The target is a bacterial transcriptional regulator, possibly a single domain of it.

Target sequence: MNGPTPRNTAAPASREDWHPADIVAALRKAGWSLRRLSVHNNQYPNSFAKALARPWPKAERLIAEAIGIPPEEIWPTRHAKRLERIARRDQRAAEGRASRPRRRSANPSPTA

Starting antibody Fv, numbered sequentially along each chain: VH: EVQLQESGPSLVKPSQTLSLTCSVTGDEAEAVAQSWIRKFPGNKLEYMGYINQNEENRYHPSLKSRISITRDTSKNQYYLQLNSVTTEDTATYYCASWGHVVWGAGTTVTVSS VL: DIVLTQSPATLSVTPGDSVSLSCRASQSFPDLQHWYQQKSHESPRLLIKYWTTTKSGIPSRFSGSGSGTDFTLSINSVETEDFGMYFCQQGDWRPDTFGGGTKLEIK

Co-folded model of the target and the binder:
Amino acid sequence: MNGPTPRNTAAPASREDWHPADIVAALRKAGWSLRRLSVHNNQYPNSFAKALARPWPKAERLIAEAIGIPPEEIWPTRHAKRLERIARRDQRAAEGRASRPRRRSANPSPTA
Amino acid sequence: EVQLQESGPSLVKPSQTLSLTCSVTGDEAEAVAQSWIRKFPGNKLEYMGYINQNEENRYHPSLKSRISITRDTSKNQYYLQLNSVTTEDTATYYCASWGHVVWGAGTTVTVSS
Amino acid sequence: DIVLTQSPATLSVTPGDSVSLSCRASQSFPDLQHWYQQKSHESPRLLIKYWTTTKSGIPSRFSGSGSGTDFTLSINSVETEDFGMYFCQQGDWRPDTFGGGTKLEIK
Repeated sequence: MNGPTPRNTAAPASREDWHPADIVAALRKAGWSLRRLSVHNNQYPNSFAKALARPWPKAERLIAEAIGIPPEEIWPTRHAKRLERIARRDQRAAEGRASRPRRRSANPSPTA
Repeated sequence: EVQLQESGPSLVKPSQTLSLTCSVTGDEAEAVAQSWIRKFPGNKLEYMGYINQNEENRYHPSLKSRISITRDTSKNQYYLQLNSVTTEDTATYYCASWGHVVWGAGTTVTVSS
Repeated sequence: DIVLTQSPATLSVTPGDSVSLSCRASQSFPDLQHWYQQKSHESPRLLIKYWTTTKSGIPSRFSGSGSGTDFTLSINSVETEDFGMYFCQQGDWRPDTFGGGTKLEIK
């Protein structure tokens, strides 16, 4: 019997970010601890633990590389929010060019 | 370090199923996300899809009706199955790992009568 | 789909020249921009990851730069082993996509 798992027959949908315990377990299976990985990257030993609690793209990439899994598989919600933020920023920039042709003033642009 | 090697038939007839195996060896060869990529004549690369550590798949939308990527963790092997092939599926097929982006040597598959 | 447009398609140079290979994306993406090299009869290998980070073991003459939608791979003083194909990739927007490649060849 061949075929994808039921969860993978559709385009990526909103999925939950991994629980911090699952991230720590995956790191340990790969031969790392958050403490050792932090120090390896010239950070205080408890620094990368903060990436479990809140977004920190650089630490996320380094944790994901150590595990061997794309960071968007570990933090799909964080990834989706970053894509939304960039898309809104680009749309605002395009709308600013289209809707304000006569003066490209030094006025502040909307920020993301 | 990790090493990847593709294996399977070099010739497949149209309408048949193409089946390839990726064998993973090395000190860090754990069950991580593994990808399949193909290179068409003319050097165009297409990312076909991958399977993650939970055996969830992420397929290219154009292939999702005919592709299956599976694994056997006890053998450290990953499998590509592509159904209903045509001559347009002639390509060199690679497996690759995410993170360190290690590619296998590639295997050339020709789809021809 | 994000289209990556690489230019030039072919770049003919003499060893010792310094070159820049261009990759332009049809829209912005946050992180995953990689460069690969593929020599004749070899598999692709990763040169640059995440825009500017050189993979361990890659000679320092290779460097990546870019912002927004414009990315560049630079090779300072091309060596004879550098001839081959170069591909850019994005992996933030699904599906992952590659550029069409730039062939670096001897003049």

Every structure and every change in binding described here is computed, not measured.

After the heavy-chain substitutions p.Arg58Tyr and p.Trp98Tyr, does binding to the target go down?

Prediction: yes, it goes down sharply. In the starting sequence, our first working design, heavy-chain Arg58 forms a salt bridge with target Glu73, though it also lies near the like-charged target Arg15. Heavy-chain Trp98 rests against target Ala64, Ile69, Pro70 and Pro71. The variant has no reliable pose, but tyrosine can neither supply arginine's charge nor match tryptophan's breadth, so either loss could be responsible.

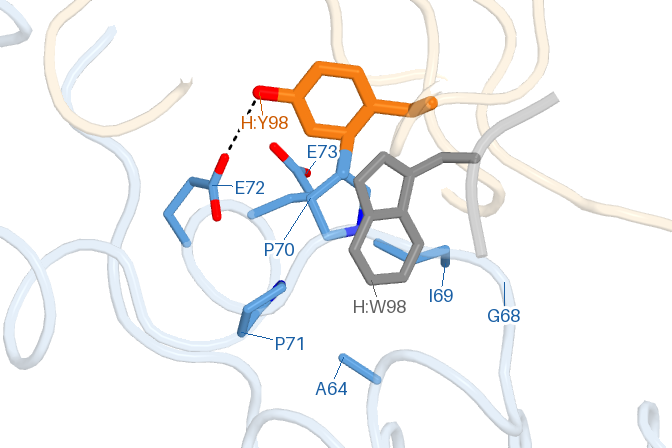
Heavy-chain p.Trp98Tyr near target Ile69, Pro70 and Pro71, with the old side chain gray, the new one orange and target residues blue. Dashes in these pictures mark polar contacts in a single prediction; the text counts only contacts that most of the models share.

Does the variant with heavy-chain p.Glu55Gly and light-chain p.Gly91Asp represent an improvement?

Prediction: no, a regression. Heavy-chain Glu55 has no steady target contact, and light-chain Gly91 only grazes target Glu72. Aspartate might bring an unwelcome negative charge toward that glutamate, while the new glycine might loosen CDR-H2. With a paired change and an uncertain pose, both remain guesses.

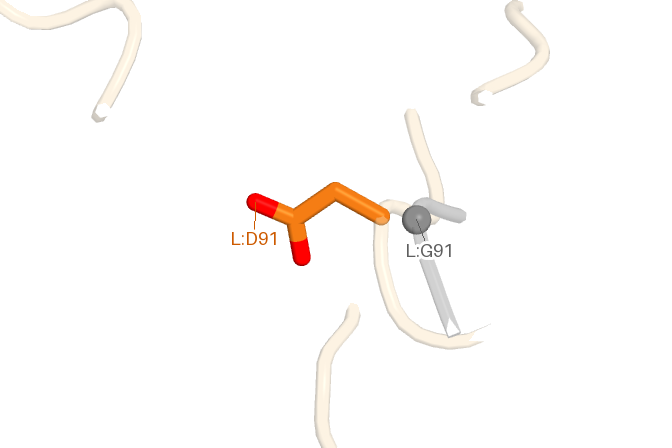
Light-chain p.Gly91Asp laid onto the working design's pose, with no target residue close enough to draw.

What's the verdict on light-chain p.Ser28Thr?

Prediction: unfavourable, with weaker binding. Ser28, in CDR-L1, hydrogen-bonds to target Asp90. Threonine keeps the hydroxyl but adds a methyl group, which may make that bond harder to arrange. The variant cannot be placed well enough to check.

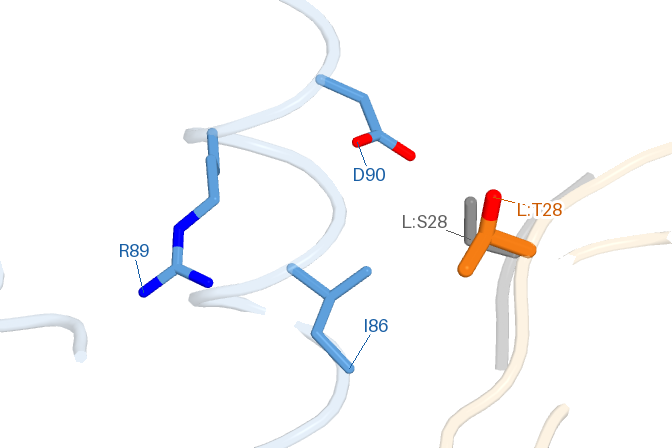
Light-chain p.Ser28Thr beside target Ile86, Arg89 and Asp90.

With light-chain p.Asp31Ser and p.Asp92Asn, does binding fall?

Prediction: yes, it falls a long way. Light-chain Asp31 lies against target Arg61 and forms a salt bridge with it, while light-chain Asp92 meets target His79 through packing and a backbone hydrogen bond. The new contacts are uncertain. Both substitutions remove a negative charge facing an arginine-rich part of the target, a plausible cost that this step cannot divide between them.

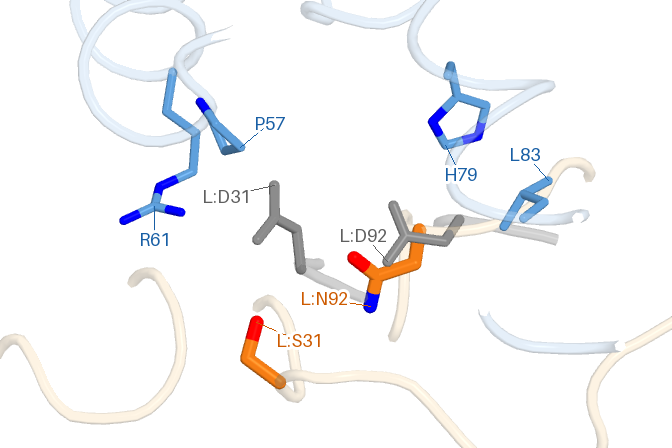
Light-chain p.Asp92Asn and p.Asp31Ser laid onto the working design's pose, near target Arg61, His79 and Leu83.

Is light-chain p.Asp92Tyr an improvement?

Prediction: no, it is a setback. Here the CDR-L3 residue facing target His79 changes alone, and no dependable pose emerges. A backbone hydrogen bond does not in principle require aspartate, so the loss suggests that the side chain matters too, through its charge or its compact shape.

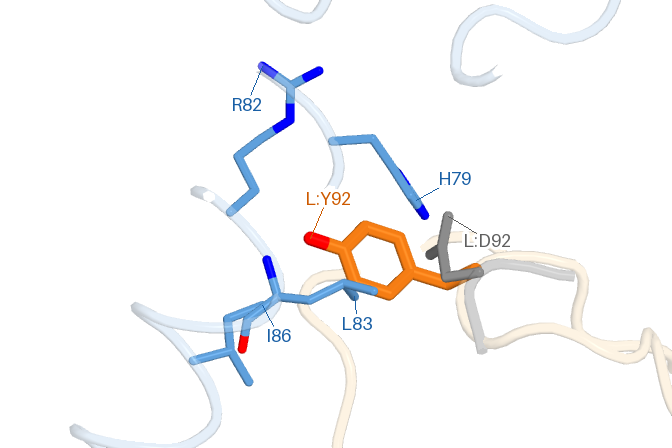
Light-chain p.Asp92Tyr laid onto the working design's pose, near target His79, Arg82, Leu83 and Ile86.

What should we make of heavy-chain p.His100Tyr?

Prediction: neutral, with binding about unchanged. His100, in CDR-H3, just brushes target Glu65, and tyrosine finds no lasting contact. The pose shifts and light-chain Ser28 gains a backbone hydrogen bond to target Asp90, without a net benefit. The working design keeps histidine.

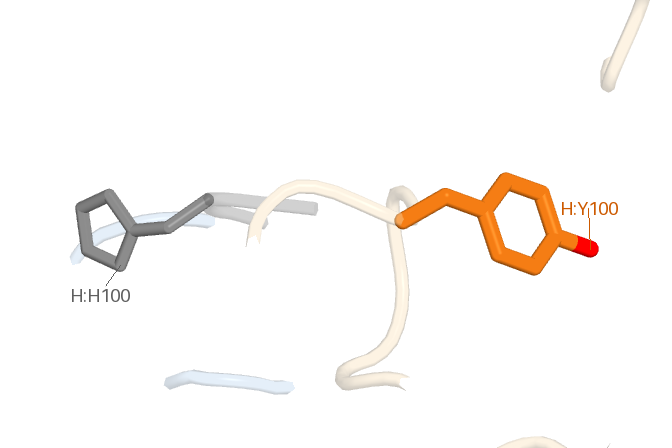
Heavy-chain p.His100Tyr with the old binder laid onto the new pose and no target residue within drawing range.

Does binding go down after light-chain p.Asp92Met?

Prediction: yes, steeply. Methionine offers a flexible, nonpolar chain where aspartate sits against target His79, and the model cannot settle on a placement. Hydrophobic surface appears to be a poor trade for the short carboxylate side chain.

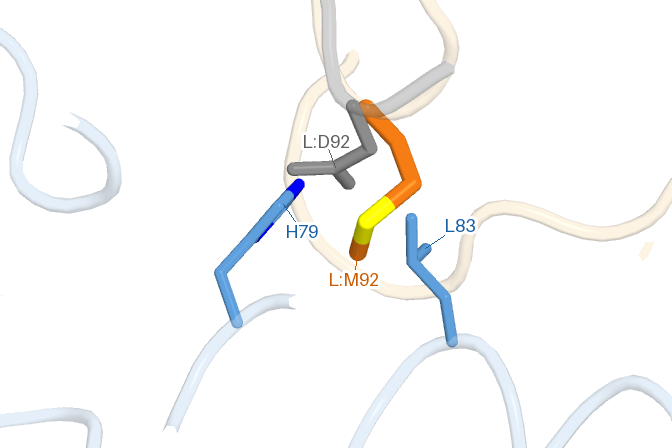
Light-chain p.Asp92Met laid onto the working design's pose, near target His79 and Leu83.

Does light-chain p.Asp92Gln improve on the working design?

Prediction: no, it is a large regression. Glutamine can make hydrogen bonds, but it is longer than aspartate and uncharged. Its contact with target His79 is unresolved, and the result suggests that polarity alone is not enough here.

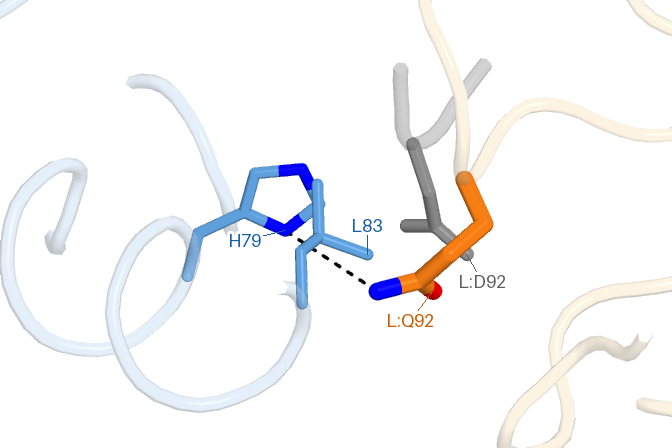
Light-chain p.Asp92Gln beside target His79 and Leu83.

What's the verdict on heavy-chain p.Glu56Tyr together with light-chain p.Tyr50Val?

Prediction: unfavourable, with much weaker binding. Heavy-chain Glu56 sits close to target Glu73, so removing its charge could ease a repulsion. Light-chain Tyr50, however, lies against target Arg61, and valine has neither its reach nor its flat ring. Lacking a trustworthy pose, we cannot tell whether the lost ring, the added ring or both do the damage.

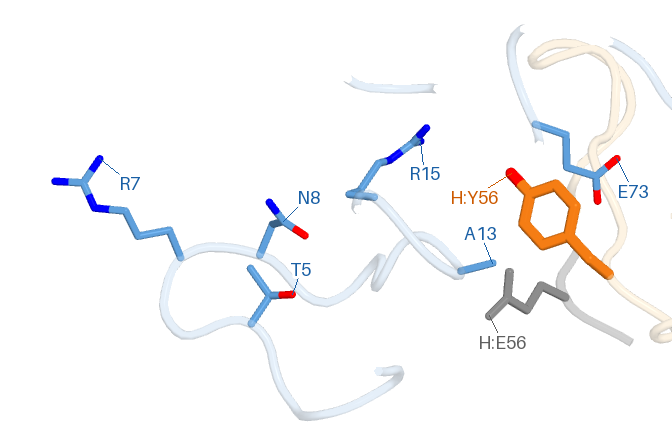
Heavy-chain p.Glu56Tyr with nearby target residues including Arg15 and Glu73.

After heavy-chain p.Glu55Asp, does binding drop?

Prediction: no, it stays about level. Neither glutamate nor aspartate holds a steady target contact from this CDR-H2 position, although the pose moves. Shortening the side chain while keeping its charge seems to matter little, and the working design retains Glu55.

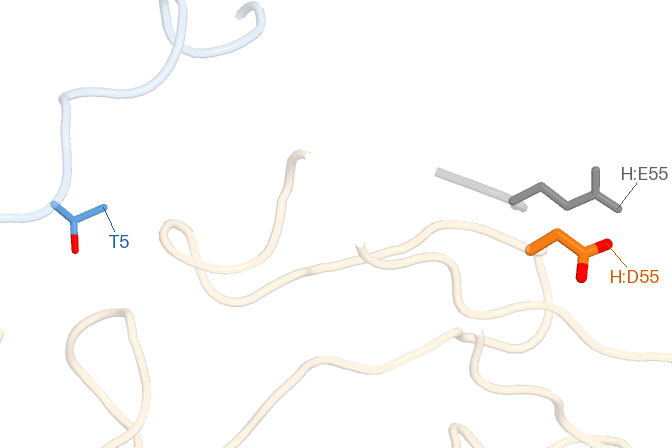
Heavy-chain p.Glu55Asp near target Thr5.

Do light-chain p.Phe29Ile and p.Asp92Tyr together represent an improvement?

Prediction: no, a marked regression. Light-chain Phe29 makes only glancing contact with target Ile86, and light-chain Asp92 is the partner of target His79. No clear pose is found. The predicted loss is greater than with p.Asp92Tyr alone, so isoleucine seems to add a cost, perhaps because the phenylalanine supports the shape of CDR-L1.

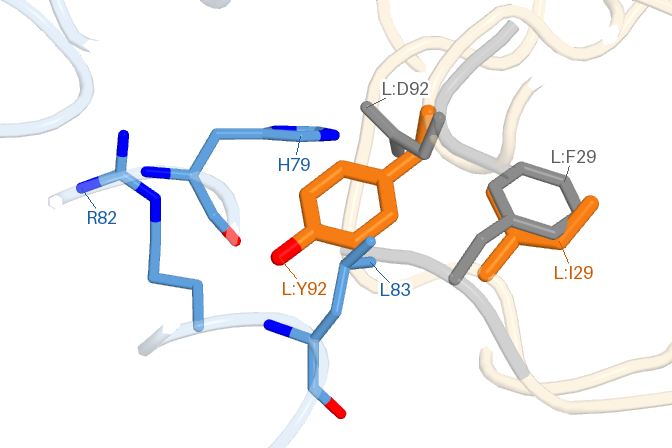
Light-chain p.Asp92Tyr and p.Phe29Ile laid onto the working design's pose, near target His79, Arg82 and Leu83.

How do we judge heavy-chain p.Gly99Ala?

Prediction: favourable, as binding improves. Gly99, in CDR-H3, scarcely reaches target Glu65, whereas alanine packs against both target Glu65 and Gly68. The pose adjusts, and heavy-chain Ala33 comes to rest on target Ile69. The methyl group probably fills a small gap, which a target glycine leaves room for, and it may also stiffen the binder's loop. This variant becomes the working design.

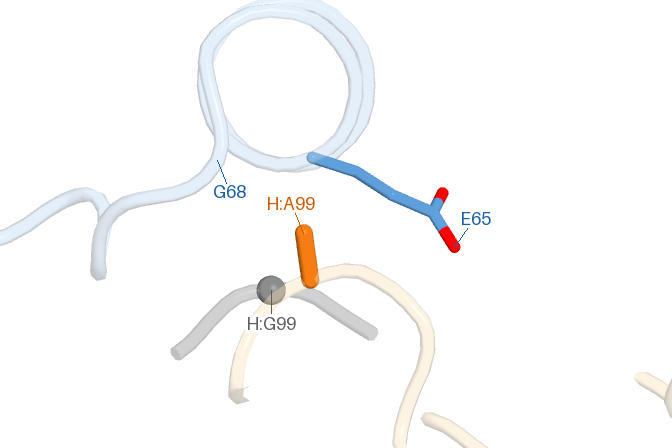
Heavy-chain p.Gly99Ala beside target Glu65 and Gly68.

With heavy-chain p.Tyr50Asp and light-chain p.Asp31Gln, does binding go down?

Prediction: yes, by a wide margin. Heavy-chain Tyr50 lies against target Pro70 and Glu73 and hydrogen-bonds to the latter. Aspartate would remove the ring and point a negative charge toward that glutamate. Meanwhile, glutamine at light-chain position 31 cannot keep the salt bridge to target Arg61. The variant's pose is unreliable, and either substitution could account for the loss.

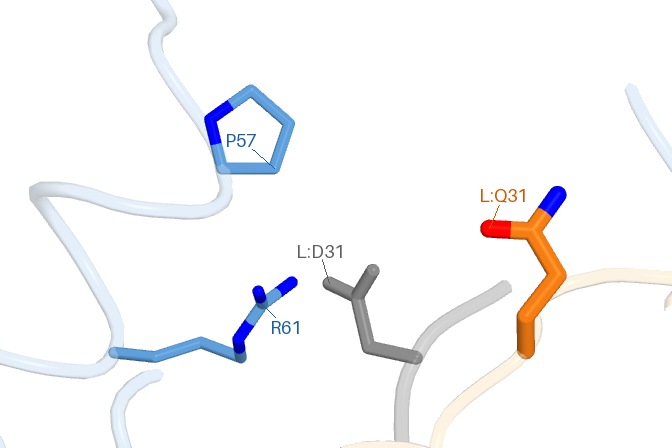
Light-chain p.Asp31Gln laid onto the working design's pose, near target Pro57 and Arg61.

Does the variant with light-chain p.Trp51Ile and p.Trp93Val represent an improvement?

Prediction: yes, an improvement. Light-chain position 51 has no steady target contact before or after. Light-chain Trp93 packs against target Leu83, which valine only skims, so the contacts do not explain the gain. The pose shifts, and shedding bulk may let the binder seat better, but neither substitution can be credited alone. Both join heavy-chain Ala99 in the working design.

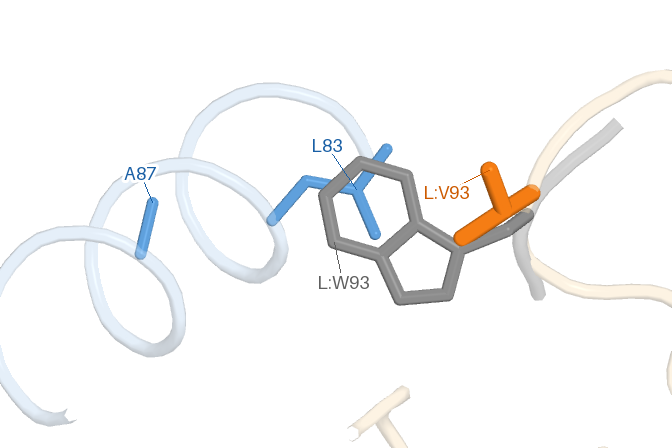
Light-chain p.Trp93Val near target Leu83 and Ala87.

What's the verdict on light-chain p.Tyr50Gln with p.Asp92Asn?

Prediction: unfavourable, with far weaker binding. Light-chain Gln50 still packs against target Arg61, and light-chain Asn92 keeps the backbone hydrogen bond to target His79 but loses the packing. As the pose shifts, heavy-chain Ala33, Asn52 and Gln53 stop packing against target Ile69, Glu73 and Trp18, respectively. New contacts form between heavy-chain Asn52 and target Ile69, heavy-chain Trp98 and target Glu65, and light-chain Leu32 and target Arg61. These apparently do not compensate, and keeping the backbone bond is not enough to rescue the pair.

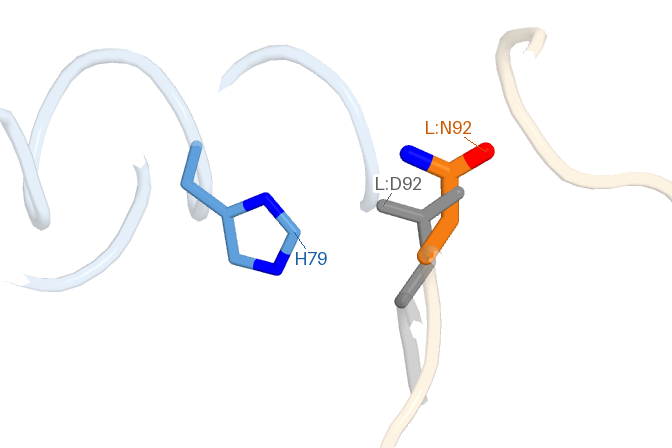
Light-chain p.Asp92Asn beside target His79.

After heavy-chain p.Gln53Ile, does binding decline?

Prediction: yes, it declines. Gln53, in CDR-H2, spans target Trp18 and Ile69, while isoleucine keeps only Ile69. Heavy-chain Trp98 gains packing against target Glu65, but heavy-chain Ala33 and Asn52 lose theirs against target Ile69 and Glu73. Although the patch is hydrophobic, glutamine's longer, unbranched reach seems to suit it better.

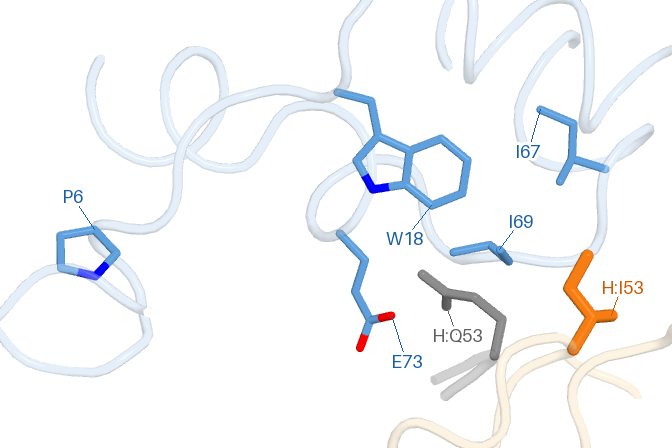
Heavy-chain p.Gln53Ile among target residues including Trp18, Ile69 and Glu73.

The best design overall carries heavy-chain p.Gly99Ala and light-chain p.Trp51Ile and p.Trp93Val. It is predicted to bind far better than the start, with a moderately confident interface.

Final sequence: VH: EVQLQESGPSLVKPSQTLSLTCSVTGDEAEAVAQSWIRKFPGNKLEYMGYINQNEENRYHPSLKSRISITRDTSKNQYYLQLNSVTTEDTATYYCASWAHVVWGAGTTVTVSS VL: DIVLTQSPATLSVTPGDSVSLSCRASQSFPDLQHWYQQKSHESPRLLIKYITTTKSGIPSRFSGSGSGTDFTLSINSVETEDFGMYFCQQGDVRPDTFGGGTKLEIK

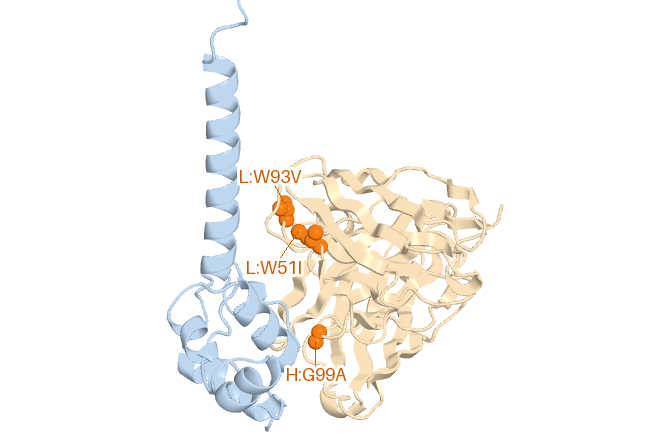
The final complex, with the target pale blue, the binder pale orange and the side chains that differ from the start as orange spheres.

So what does this target want from a binder? The predictions favour close packing over the target's loop from Gly68 to Pro70 and the adjoining Pro71. The heavy chain provides it with small nonpolar side chains at Val32, Ala33 and Ala99, a broad ring at Trp98, and the reach of Gln53 toward target Trp18. Of these, Ala99 and Gln53 are supported by single substitutions.

Around that patch, the modelled interface pairs charges and hydrogen bonds. Target Glu73 meets heavy-chain Tyr50, Asn52 and Arg58, while target Glu72 and Glu65 meet light-chain Arg94 and Lys49. Target Arg61 takes an acid and an aromatic ring, light-chain Asp31 and Tyr50, although these were changed only in pairs. Along the target helix from His79 to Asp90, the predictions favour light-chain Asp92 at His79, Pro30 against Leu83 and Ile86, and Ser28 at Asp90. They also favour the smaller light-chain Ile51 and Val93, taken together.

The predictions argue against longer, uncharged replacements for light-chain Asp92, against branching at light-chain position 28 or heavy-chain position 53, and, less directly, against giving up the salt bridges or the rings that pack beside them.